# Shaping a minibinder against structural protein P5

The starting design is a 68-residue, three-helix minibinder that meets structural protein P5 mainly through its second and third helices.

Target: MPPMTRGVRNNNPGNIDYNPRNQWQGQLAPDPAIEKRFARFDTAENGIRALARLILAYRGKDGMPRVGGTGIDTVREVINRWAPGMENDTESYITAVAAGVGAQPNQPIDLRSLQTLTAITVAIIKHENGGVPYSTAVIAEGVRRALS

Starting binder: QQSEYYSEEFFELLKKMFKDNPNAFFALLSALKKRLSKVDEDSEEAAKLAEVIQLMEAVLQEYFEEEQ

Binder F26 and L60 rest against target Y58, while binder F18 and Y63 meet target K61. Binder helix 3 also runs past the target loop carrying D17, N19 and R21. All structures and binding outcomes here are computed estimates, and none has been measured.

Each round makes replacements in the working design, the best binder so far. Residues belong to the binder unless called target residues.

## The face around target Y58

Round 1. Should we expect F26M, L29V and E57N to boost binding?

Prediction: No, expect a decline. In the starting design, F26 lies against target Y58 and R81, L29 grazes Y58, and E57 sits near the similarly charged target D17. The variant has no reliable placement, so its contacts are unknown. Losing the ring may outweigh any relief from charge repulsion. The starting design stays.

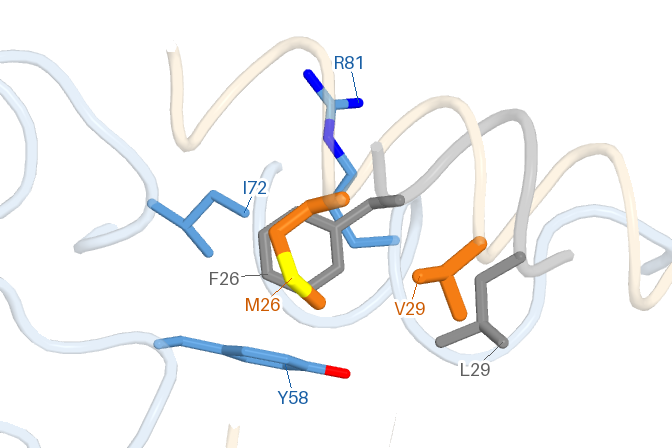
F26M and L29V near target Y58, I72 and R81, with old side chains gray, new ones orange and target residues blue. These views use one predicted model apiece and draw its polar contacts as dashes; the description keeps to bonds found in a majority of the models.

Round 2. Say we engineer N23K, E57D and Q61V into the binder. Gain, loss or no real change?

Prediction: A large gain. The binder shifts, and the shorter D57 nestles against target L54 and Y58, hydrogen-bonding to Y58. V61 keeps the contact with target W24, while position 23 leaves target D62 and skims M64. L29 and K33 now engage target Y58 as F26 leaves it. This refitting plausibly explains the gain, and all three replacements carry forward.

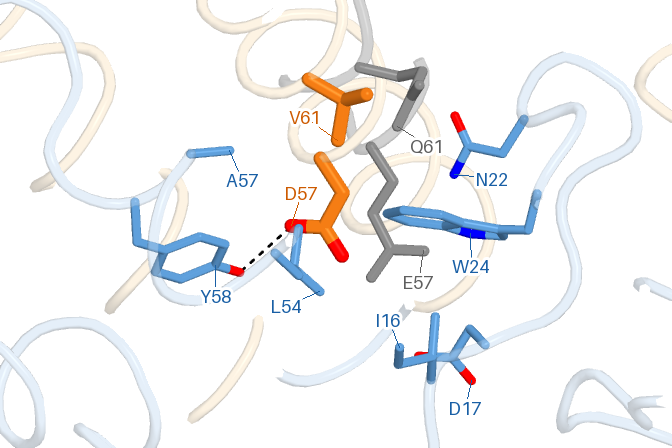
E57D and Q61V near target D17, W24, L54 and Y58.

Round 3. Would swapping the working design for the L60M, Y63H variant improve our hit?

Prediction: No, a setback. L60 covers target A57 and Y58, but M60 reaches only Y58. The smaller H63 hardly meets target K61, where tyrosine rests. Both changes probably loosen the packing, and neither is kept.

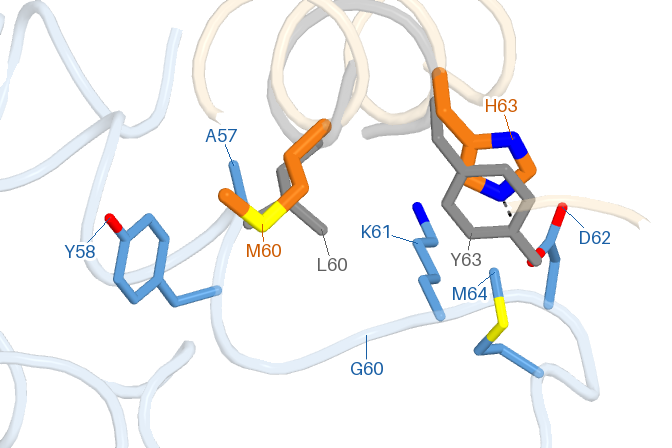
L60M and Y63H near target A57, Y58 and K61.

Round 4. Should we expect K23Y, F64A and E65S to strengthen binding?

Prediction: No, expect a steep decline. K23 only skims the target, but F64 covers target R53, L56 and A57, and E65 forms a salt bridge with R53. Alanine and serine are probably too short for those roles, though the variant's placement is too uncertain to tell. It is dropped.

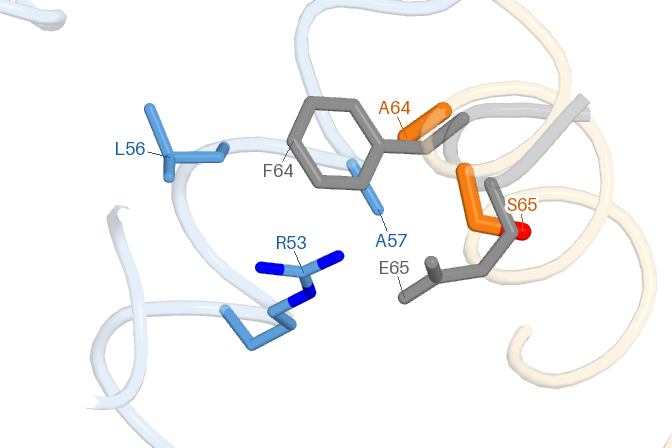
F64A and E65S near target R53, L56 and A57, with the variant laid onto the earlier pose.

Round 5. Say we introduce L29I, L36N and D57K. Gain, loss or no real change?

Prediction: A large loss. In the working design, L29 and D57 engage target Y58, and L36 touches target R37. No dependable pose emerges for the variant. A long, positive lysine may fit poorly where the short aspartate sits. Nothing carries forward.

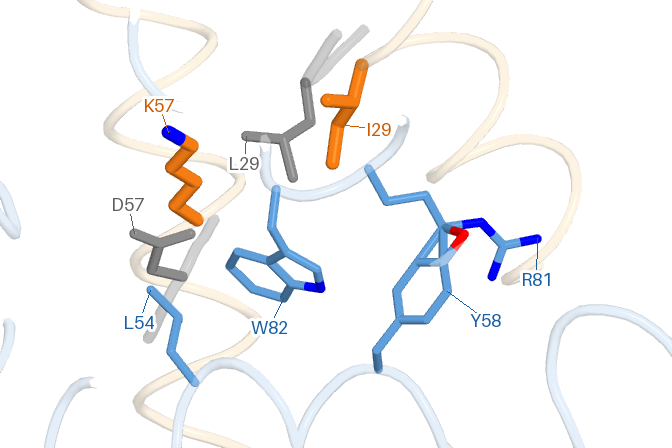
D57K and L29I near target L54, Y58, R81 and W82.

## The target loop from D17 to N22

Round 6. Would the S3V, E8L, Q54D variant improve our hit?

Prediction: No, a major setback. Beforehand, S3 brushes target P20, E8 pairs with target R21, and Q54 lies against target D17 and N19. The variant cannot be placed reliably and is discarded. One suspect is repulsion between the new D54 and target D17.

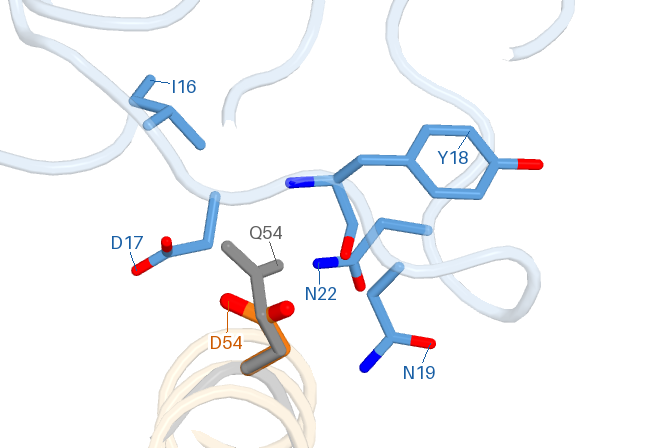
Q54D near target D17, N19 and N22.

Round 7. Should we expect F26Y, A50S and F64Y to boost binding?

Prediction: Yes, a boost is likely. Each replacement adds a hydroxyl and gains hydrogen bonding. Y26 bonds to the backbone of target K61 while still touching R81. S50 bonds to target D17 and R37, which alanine scarcely reaches. Y64 keeps its packing and adds a bond to target R112. Their individual shares are unknown, and all three join the working design.

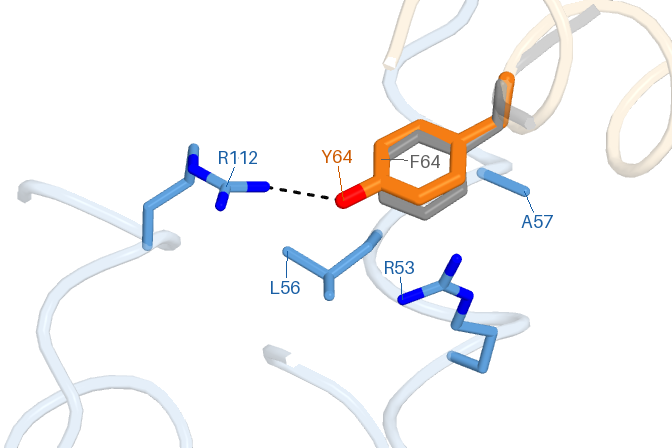
F64Y near target R53, L56, A57 and R112.

Round 8. Say we make Y6E and Q54G. Gain, loss or no real change?

Prediction: Gain. Position 6 has no steady target contact either way. G54 trades glutamine's bonds with target N19 for a backbone hydrogen bond to N22. E51 and L55 pick up target N19, and A58 meets target R21, suggesting that removing the side chain lets the loop settle differently. Both replacements stay.

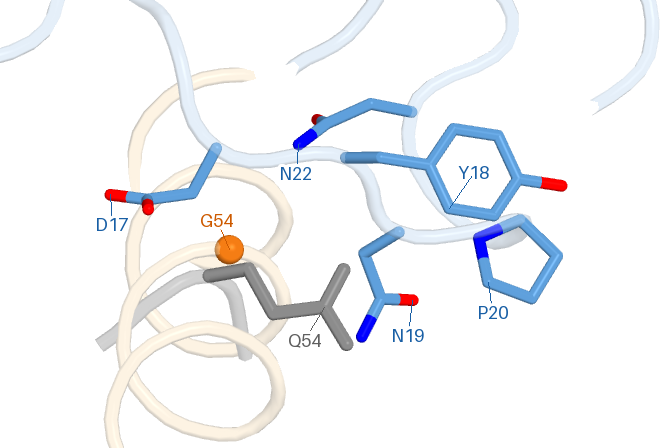
Q54G near target D17, N19 and N22.

Round 9. Would switching to the E4Q, E51G variant improve our hit?

Prediction: No, a lateral change. Q4 loses a marginal touch on target R21. G51 keeps the backbone hydrogen bond to target N19, which needs no side chain. Y26 loses its bond to target K61 without evident cost. The working design stands.

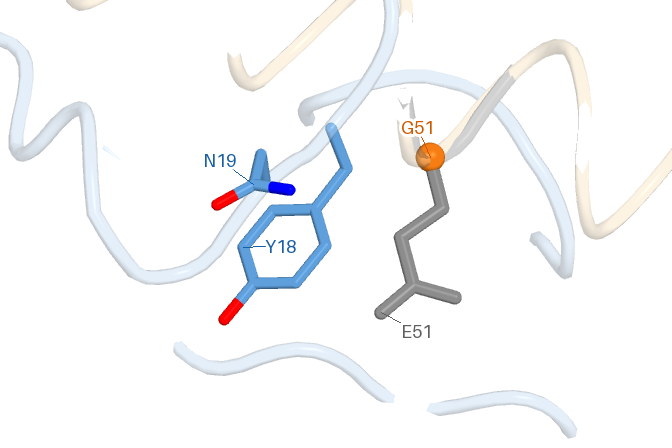
E51G near target Y18 and N19.

Round 10. Should we expect E8L, P22D and L55M to strengthen binding?

Prediction: Yes, a boost is likely. The contacts explain it poorly. L8 gives up the salt bridge with target R21, and M55 touches target N19 and R21 more lightly than leucine. D22 still meets target K61 but sits near the negative D62. The backbone bonds from positions 51 and 54 disappear, although Y63 and E67 gain packing on target M64. All three carry forward. Since E8L also appears in round 6, it evidently does not decide an outcome alone.

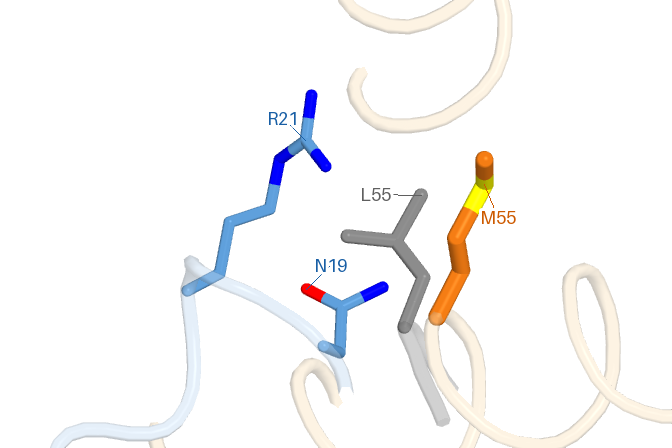
L55M near target N19 and R21.

## The flanks at target K61, R81 and R37

Round 11. Say we engineer in L8Q, Y26R and L60K. Gain, loss or no real change?

Prediction: A large loss. Q8 gains a hydrogen bond to target R21, but R26 loses tyrosine's bond to target K61 and puts positive charge beside R81. K60 leaves target A57 and bonds to Y58. The binder shifts, and F18 and K19 lose contacts at target G60 and K61. Added positive charge probably suits this basic surface poorly. The variant is dropped.

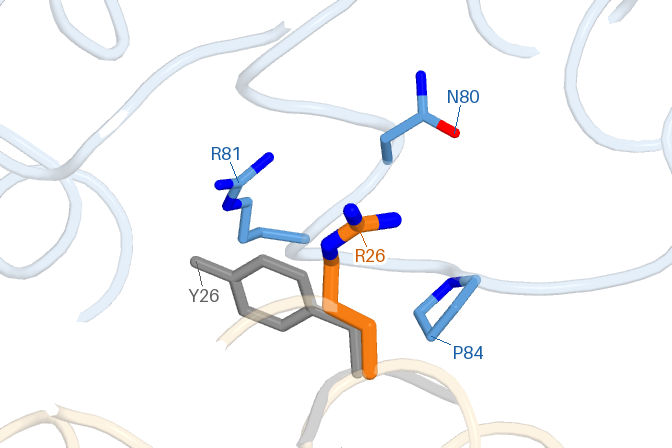
Y26R near target N80, R81 and P84, with the old binder laid onto the new pose.

Round 12. Would the Y26F, S30D, E65N variant improve our hit?

Prediction: No, a lateral change. F26 loses the hydrogen bond but lies against target G60 and R81, suggesting that the ring matters more than the hydroxyl. D30 touches target P84 as serine does, and N65 exchanges the salt bridge with target R53 for a hydrogen bond. None is adopted.

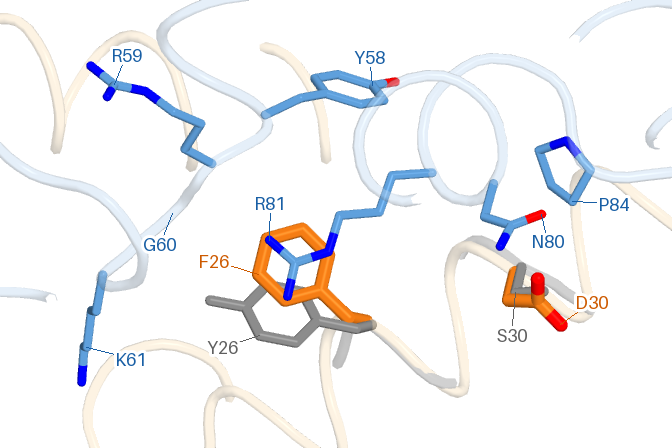
Y26F and S30D near target G60, K61, R81 and P84.

Round 13. Should we expect L8Q, S30I and L36Y to boost binding?

Prediction: No, expect no change. Q8 again bonds to target R21, and I30 keeps the contact with target P84. Y36 hydrogen-bonds to target D17 and R37, going well beyond leucine's light touch on R37. The extra contacts bring no predicted advantage, so the working design stays.

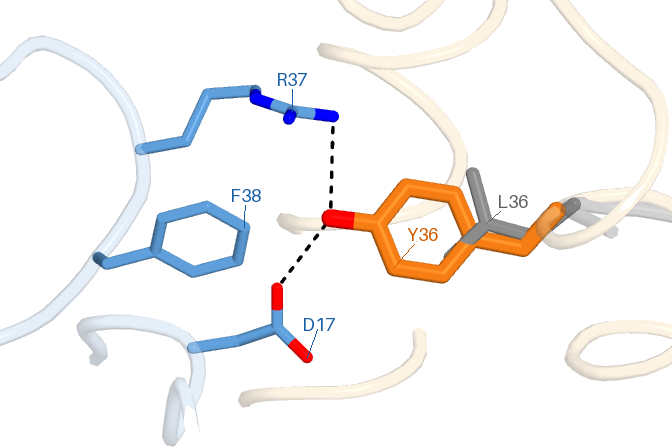
L36Y near target D17, R37 and F38.

Round 14. Say we introduce F11K and Y63V. Gain, loss or no real change?

Prediction: A large loss. F11 rests on target R21, whereas the positive K11 hardly reaches it. Y63 covers target G60, K61 and M64, but V63 makes no steady contact. F18 also loses its hold on target G60 and K61, suggesting that these rings support a shared patch. Both replacements are rejected.

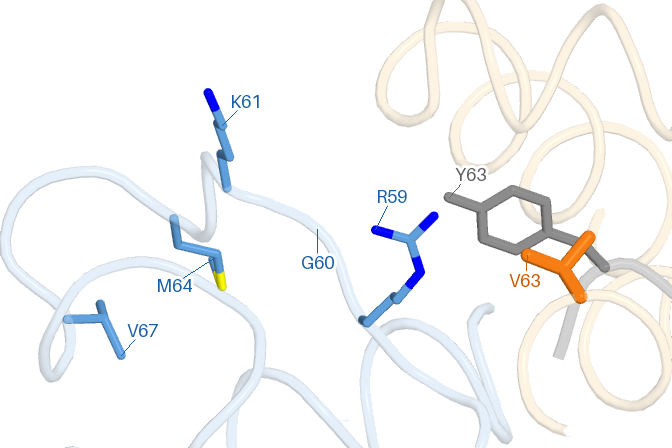
Y63V near target G60, K61 and M64.

Round 15. Would the F18A, L36R, E65T variant improve our hit?

Prediction: No, a major setback. A18 loses phenylalanine's contacts with target G60 and K61, and K19 and Y63 lose contacts nearby. R36 forms a salt bridge with target D17 but sits beside the positive R37. T65 gives up the salt bridge to target R53. The missing ring is a plausible main cause, though it is not tested alone. Nothing is kept.

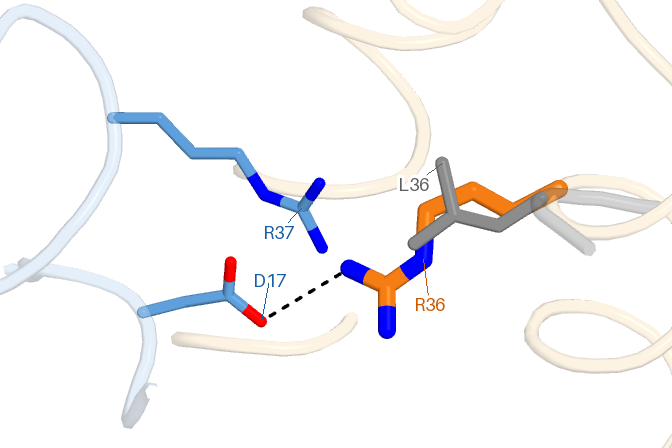
L36R near target D17 and R37.

Round 16. Should we expect L8Y, F18Q and S50R to strengthen binding?

Prediction: No, expect a decline. Y8, like leucine, only grazes target R21. Q18 makes no steady contact, again leaving the F18 site empty. R50 loses serine's hydrogen bonds to target D17 and R37 and brings like charge beside R37. These last two changes probably account for the decline, and the working design stands.

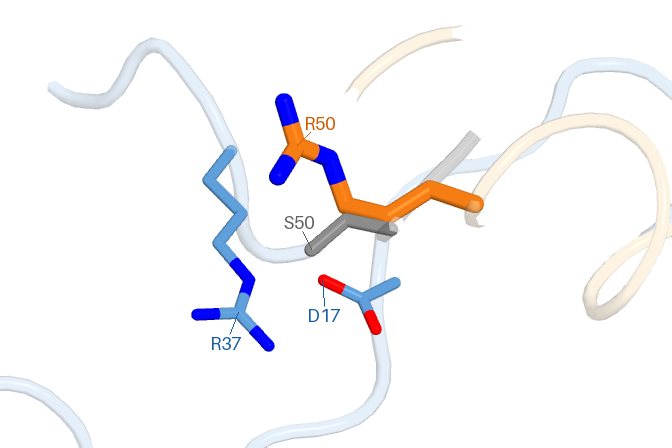
S50R near target D17 and R37.

## What P5 wants from a binder

The best design is the one from round 10, with a confidently modelled interface and far better predicted binding than the start.

Final binder: QQSEYESLEFFELLKKMFKDNDKAFYALLSALKKRLSKVDEDSEEAAKLSEVIGMMDAVLVEYYEEEQ

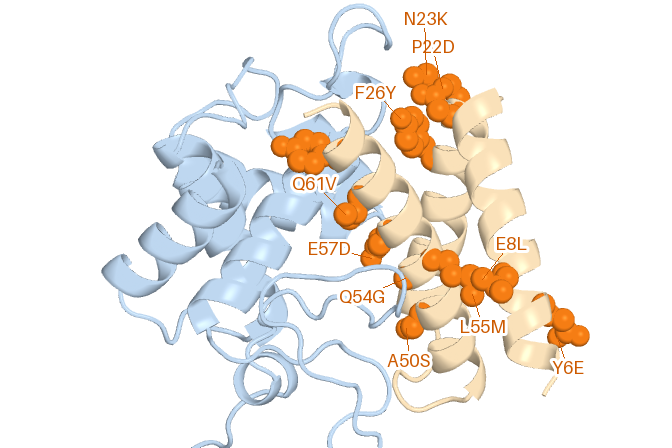
The whole final complex, with the target pale blue, the binder pale orange and side chains that differ from the start as orange spheres.

Because every round changes several residues, preferences at single positions are inferences. The predictions favor a center built around target Y58, with a short hydrogen-bonding D57 and hydrophobic L29 and L60, plus V61 against target W24.

Around that center they favor aromatic rings: F18 and Y63 at target G60 and K61, tyrosine or phenylalanine at 26 against target R81, Y64 over target R53, L56 and A57, and F11 at target R21. Small residues suit the target D17 loop, with serine at 50 and glycine at 54. Position 65 does well with glutamate or asparagine reaching target R53, while positions 8 and 30 appear tolerant.

The predictions argue against removing those rings, placing an acid at 54, or putting positive side chains at 11, 26, 36, 50, 57 or 60, most of which face target arginines or Y58.